A binder for this site must cover greasy and aromatic side chains while accommodating the charges and backbone polar groups scattered among them. The site, formed by helices and a connecting loop, belongs to a DUF86 domain-containing protein from Methanospirillum.

Target sequence: MRDWILFVEDIFHACGDIESYVKDLTYESFLDDKRTRDATVHNLLIIGESVKHIPSDILDSYPDIEWRKIAGLRDIIAHSYFNIKPSILWNIIVSKIHPLKNVAESILSEQAEEA

Starting design, an 88-residue helical minibinder: MSFREMALELADLIIVAYSNEDLDEALDAQVRGHELIMRILRRAGEEDREEAERAAREIKRLIKAFERGEISPEEVREALDRLGEELE

This is the structural model for those sequences.
Amino acid sequence: MRDWILFVEDIFHACGDIESYVKDLTYESFLDDKRTRDATVHNLLIIGESVKHIPSDILDSYPDIEWRKIAGLRDIIAHSYFNIKPSILWNIIVSKIHPLKNVAESILSEQAEEA
Amino acid sequence: MSFREMALELADLIIVAYSNEDLDEALDAQVRGHELIMRILRRAGEEDREEAERAAREIKRLIKAFERGEISPEEVREALDRLGEELE
């Protein structure tokens, strides 16, 4: 098994965790739920760090995902120069997480068939 | 790119990060702004570590002030123009 596949698994599971945390929330309830926001940020850190370990030729096979922006998200959160507004965080959740999860699943399925 | 050019580009990215209605463009500006901050501070720190630390604190102060609506886009540009000139 290639070592970088474990990072794709981390992305898949972190996306699933975010979806689970927010599945019954609206934006308004998300604003009032600091615990869920913190858990979401934690999983976004995992996702952003994990992307940095995936070979570029794999990432280039999925050009609809903005991999550089995802990797940069970890740095923004970790260094705290910019505050990520809850509206931006929510937009990531509702528009970006499910497509990313699907891509991670596709990569894992492709690698399982090749192995 | 000079420090002044980088600082003025950073000012524009800060403004987009907190003024743009397009949340994807706002996030992109934050990503690019962070990368530019690291470039500025790394280069400044190679010559004068105390100056780089002072610049880091000022940049953080400006971003927070702009986010809170305490300063205008023109004030952000002016402050970063001065910062860039001081780092030259």

All structures and contacts here are computed, and the effect of each mutation is inferred from those predictions rather than measured. Each trial mutates the baseline, the best binder so far, and only improvements are carried forward.

## Trial 1: A17L/E67I

The binder's Ala17, in helix 1, rests on target Phe82, while Glu67, in helix 3, hydrogen-bonds to target Asn83. Replacing both is predicted to be severely damaging. No reliable binding pose emerges, so crowding by leucine and loss of the polar contact are only possible explanations.

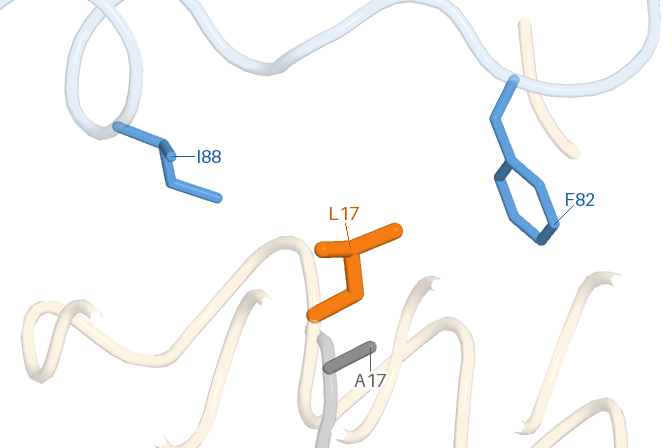
A17L near target Phe82 and Ile88, with the old side chain gray, the new one orange and target residues blue. Here and below, any dashes link polar atoms that lie close in one sampled model; a bond that most other predictions lack is treated as absent in the text.

## Trial 2: A26L

Ala26, in binder helix 2, only grazes target Ile88. Leucine is predicted to be damaging. It reaches Ile88, but binder Leu23 loses that contact, and binder Tyr18 loses its hydrogen bond to the target's Asn83 backbone. The branched side chain may gain its place by displacing neighbours.

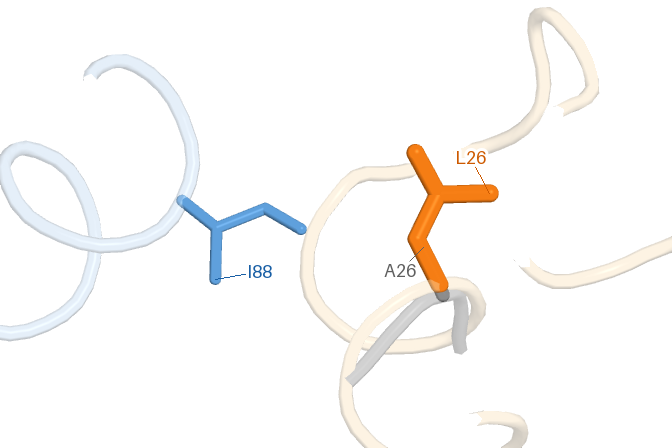
A26L beside target Ile88.

## Trial 3: D28Y/L41W

In helix 2, Asp28 lies against target Lys69 and Leu41 brushes target Tyr81. The two aromatic replacements are predicted to be highly damaging. Tyr28 hydrogen-bonds to target Arg68, but Trp41 finds no lasting partner. Binder Asp24 loses its backbone hydrogen bond with Lys69 and binder Ile59 leaves Tyr81, suggesting that the added bulk disturbs the fit.

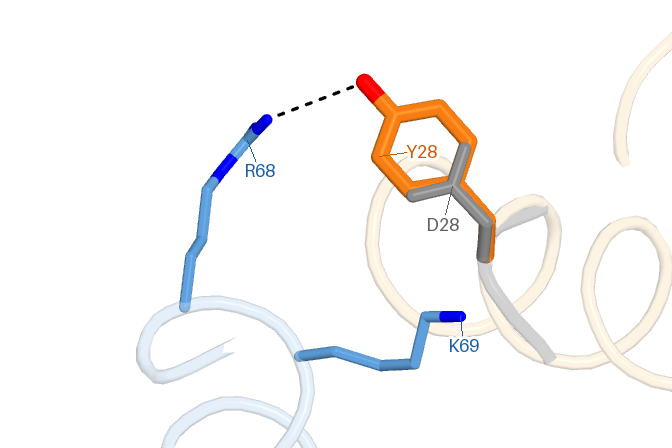
D28Y with target Arg68 and Lys69.

## Trial 4: E67K

This mutation reverses the charge of Glu67, which both touches and hydrogen-bonds to target Asn83. It is predicted to be damaging. Lysine keeps a hydrogen bond but loses the packing, so glutamate probably fits this amide more closely.

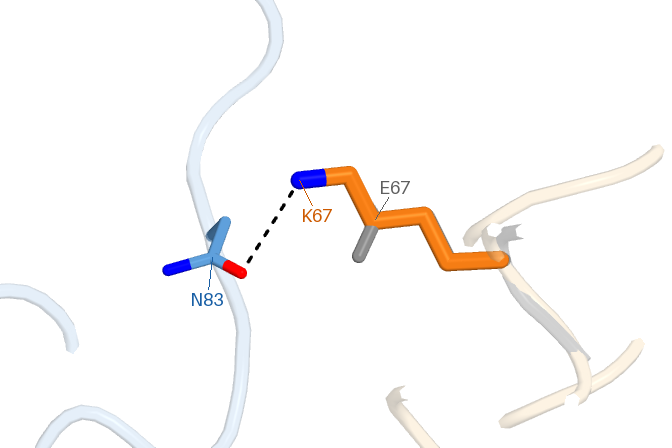
E67K beside target Asn83.

## Trial 5: I59L/I63V

Both helix 3 isoleucines touch target Tyr81, and Ile63 also meets target Phe82. The pair is predicted to be tolerated, without gain, so the baseline stands. Leu59 retains Tyr81, Val63 keeps only Phe82, and binder Asp24 loses its backbone hydrogen bond. Both rings apparently remain adequately covered.

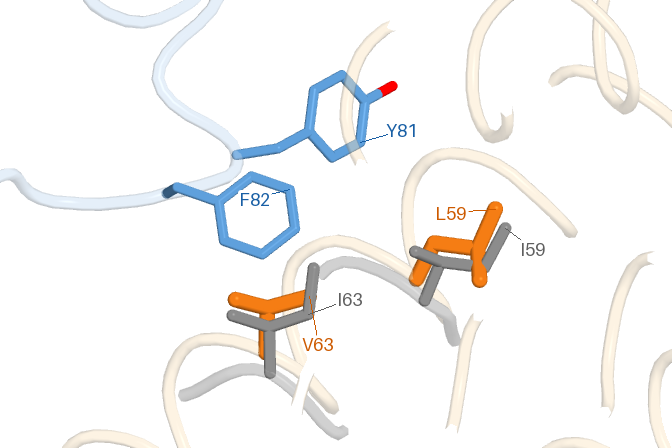
I59L/I63V with target Tyr81 and Phe82.

## Trial 6: L27W/K64H

Leu27, in helix 2, sits among target Lys69, Leu73, Ile88 and Ile92; Lys64, in helix 3, scarcely reaches target Asn83. The combination is predicted to be advantageous and becomes the baseline.

Trp27 keeps leucine's partners and adds target Ile70 and Lys96. His64 hydrogen-bonds to the target backbone at Ser80 and Tyr81, and binder Lys60 now does so at His79. The broad indole plausibly fills the hydrophobic patch while histidine secures the loop, although this trial cannot separate their contributions.

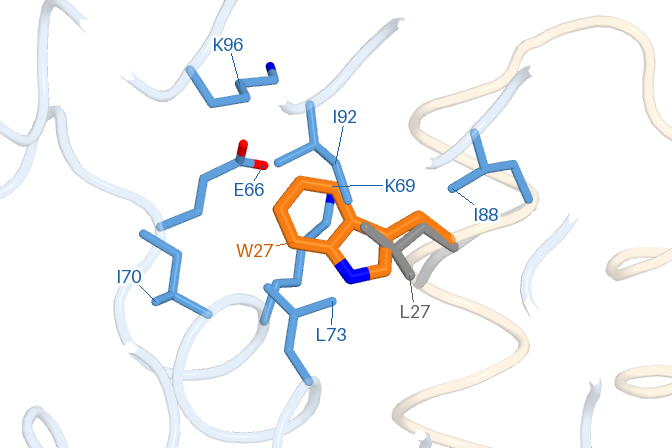
L27W among target Lys69, Ile70, Leu73, Ile88, Ile92 and Lys96.

## Trial 7: I14L/V31A

Ile14, in helix 1, touches target Phe82, and Val31, in helix 2, covers target Lys69, Gly72 and Ile76. These mutations are predicted to be severely damaging. Leu14 still meets Phe82, but Ala31 hardly reaches Ile76, and binder Ala17, Leu23 and Asp28 lose contacts, despite gains elsewhere. Alanine may be too small for the hollow over the target's glycine.

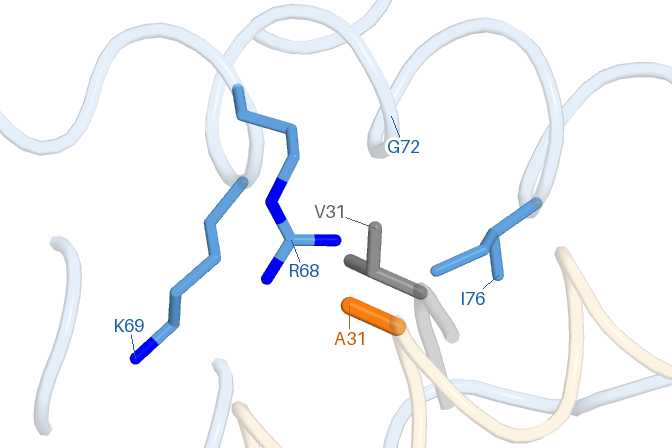
V31A facing target Lys69, Gly72 and Ile76.

## Trial 8: Y18F/I59T

Tyr18, in helix 1, lies against target Phe82 and Lys85 and hydrogen-bonds to the Asn83 backbone; Ile59 touches target Tyr81. The change is predicted to be damaging. Both replacements keep their packing partners, and new hydrogen bonds form to Lys85, but the bond to Asn83 disappears. The missing tyrosine hydroxyl, or threonine's poorer hydrophobic cover, could be responsible.

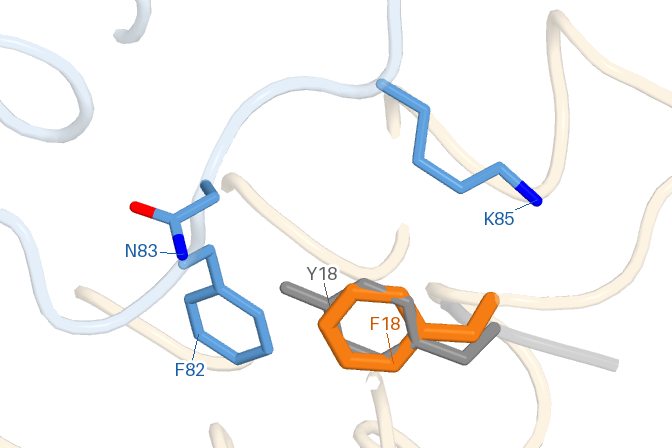
Y18F with target Phe82, Asn83 and Lys85.

## Trial 9: L23E

Leu23, early in helix 2, contacts target Ser87, Ile88 and Asn91. Glutamate is predicted to be tolerated but no better, and is not kept. It preserves these contacts and hydrogen-bonds to Ser87, suggesting a position exposed enough to accept a charge.

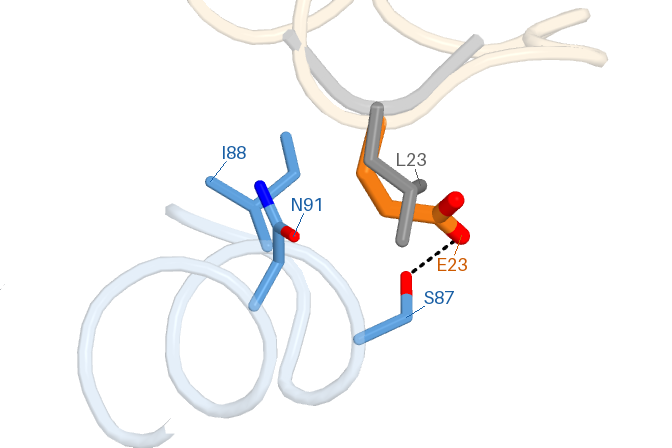
L23E beside target Ser87, Ile88 and Asn91.

## Trial 10: L23F/E67M

Leu23, on that same patch, now changes together with Glu67, the partner of target Asn83. The result is predicted to be damaging. Phe23 shifts to target Asn91, Ile92 and Lys96, while binder Asp24 loses its bond to Asn91 and Trp27 leaves target Ile88, though both gain interactions with target Lys69. Met67 touches Asn83 without hydrogen bonding. Either the rearrangement or the lost polarity could explain the cost.

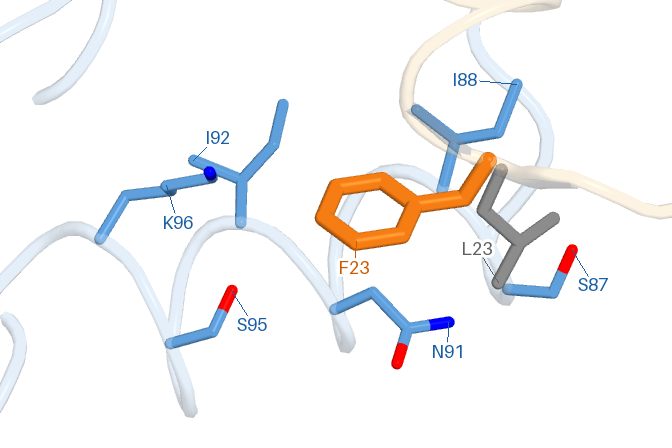
L23F with target Ile88, Asn91, Ile92 and Lys96.

## Trial 11: L23P/H34Q

Leu23 meets target Ser87, Ile88 and Asn91; farther along helix 2, His34 touches target Asp75 and His79. This pair is predicted to be advantageous and joins the baseline. Pro23 keeps Ile88 and Asn91, and Gln34 adds target Ile76, although binder Asp28 and Met38 lose contacts. Proline often suits a helix's first turn, and flexible glutamine may follow the target surface better; either could supply the gain.

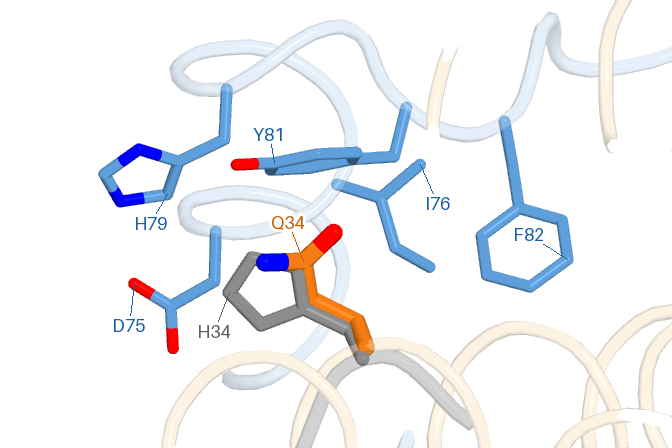
H34Q facing target Asp75, Ile76 and His79.

## Trial 12: I63T

Ile63 spans target Tyr81 and Phe82. Threonine is predicted to be tolerated, with no real change, and is not adopted. Like valine earlier, it touches only Phe82, implying that this position's contact with Tyr81 is dispensable.

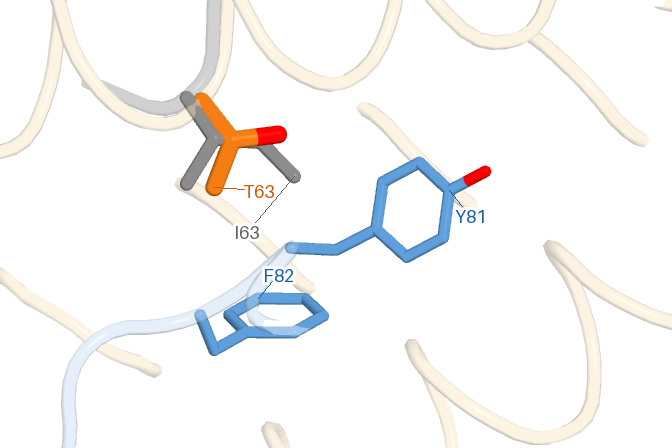
I63T beside target Tyr81 and Phe82.

## Trial 13: W27M/Q34N

Trp27 fills the patch around target Leu73, and Gln34 lies along target Asp75, Ile76 and His79. Shrinking both is predicted to be highly damaging. Met27 loses target Lys69, Ile70 and Lys96; Asn34 hydrogen-bonds to His79 but leaves Asp75. Backbone hydrogen bonds involving binder Asp24 and Lys60 also vanish. Reduced reach at either position is a likely cause.

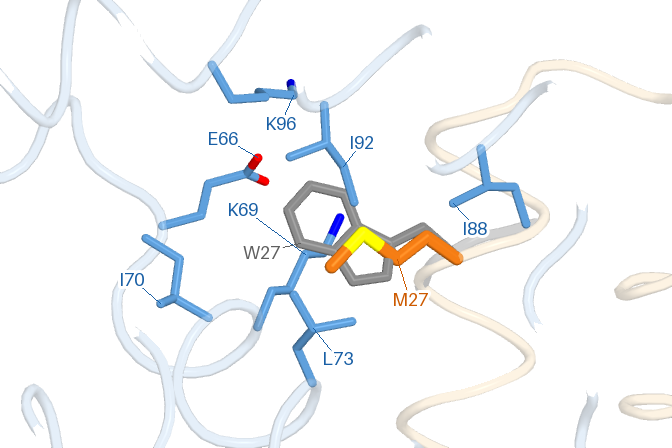
W27M among target Lys69, Ile70, Leu73, Ile88, Ile92 and Lys96.

## Trial 14: G33P

Gly33, in the middle of helix 2, makes only glancing contact with target Phe82. Proline is predicted to be severely damaging, and the complex cannot be modelled with confidence. Unlike position 23, this site probably needs its backbone amide hydrogen to maintain the helix, and proline has none.

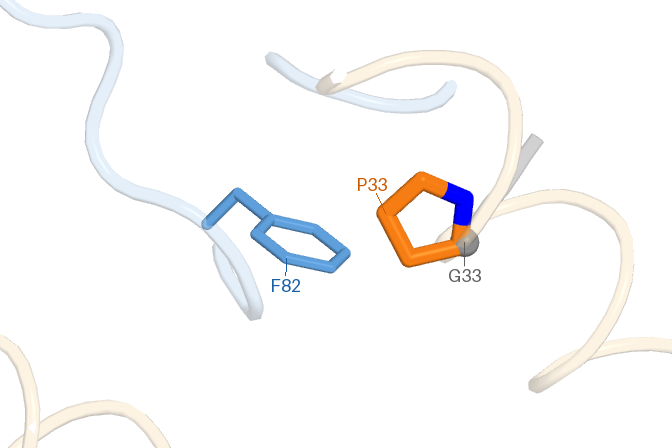
G33P laid onto the earlier design's pose, near target Phe82.

## Trial 15: A26E/R32Y

In helix 2, Ala26 now rests on target Ile88, while Arg32 has no consistent partner. The mutations are predicted to be tolerated, leaving the baseline unchanged. Glu26 forms a salt bridge with target Lys85, and Tyr32 hydrogen-bonds to target Arg68. These additions may merely repay the cost of removing water from polar groups.

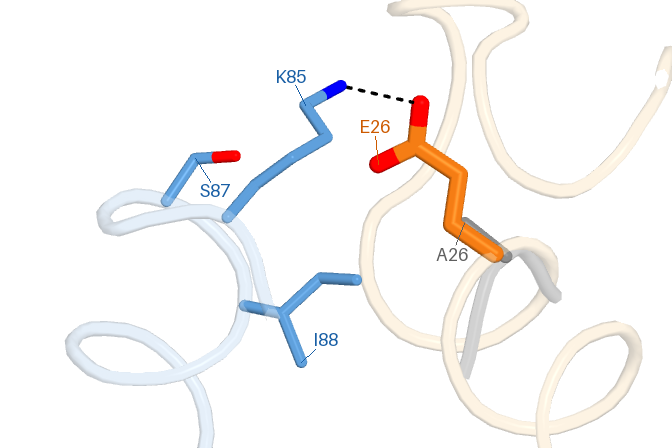
A26E with target Lys85, Ser87 and Ile88.

## Trial 16: Q30M

Gln30, in helix 2, touches target Phe82 and hydrogen-bonds to the Asn83 backbone. Methionine is predicted to be advantageous and is retained. It gives up the hydrogen bond but contacts target Ile84 and Ile88 as well as Phe82. These nonpolar surroundings probably suit a thioether better than an amide.

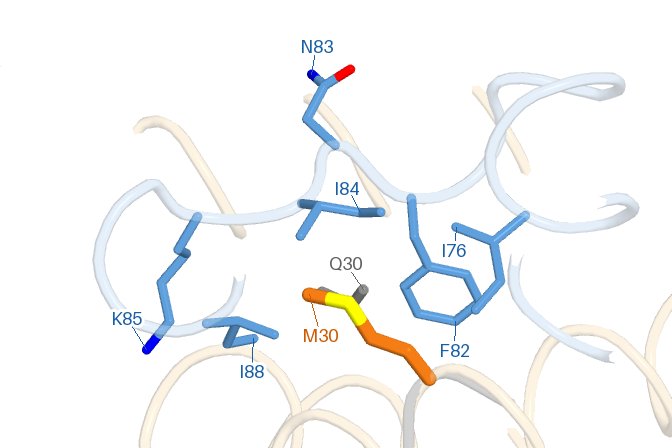
Q30M among target Phe82, Asn83, Ile84 and Ile88.

## What the site asks of a binder

The best design carries L23P/L27W/Q30M/H34Q/K64H. Its interface is confidently modelled and is predicted to be far better than the starting one.

Final sequence: MSFREMALELADLIIVAYSNEDPDEAWDAMVRGQELIMRILRRAGEEDREEAERAAREIKRLIHAFERGEISPEEVREALDRLGEELE

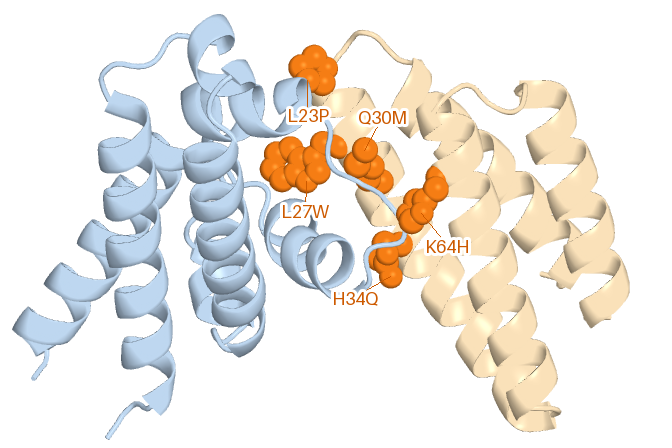
The final complex, with the target pale blue, the binder pale orange and the mutated side chains as orange spheres.

The predictions favor a hydrophobic centre on binder helix 2: tryptophan at 27 against the target helices, methionine at 30 beside the loop, and valine at 31 over target Gly72. Binder positions 14, 17, 18, 37, 59 and 63 surround target Tyr81 and Phe82 with largely nonpolar side chains, though 63 accepts smaller ones.

Around this centre, they favor polar partners for the target loop, namely binder Tyr18, Lys60, His64 and Glu67, along with glutamine at 34. Binder Asp24 and Glu35 pair with target Lys96 and Arg68, while position 23 accommodates proline, leucine or glutamate.

The predictions disfavor proline in mid-helix, leucine at 26 and lysine at 67. Less certainly, because these mutations came in pairs, they argue against bulk at 17, 28 or 41, phenylalanine at 18 or 23, nonpolar residues at 67, and shrinking 27, 31 or 34. Added contacts appear to help only when they suit the local chemistry and leave the surrounding fit largely intact.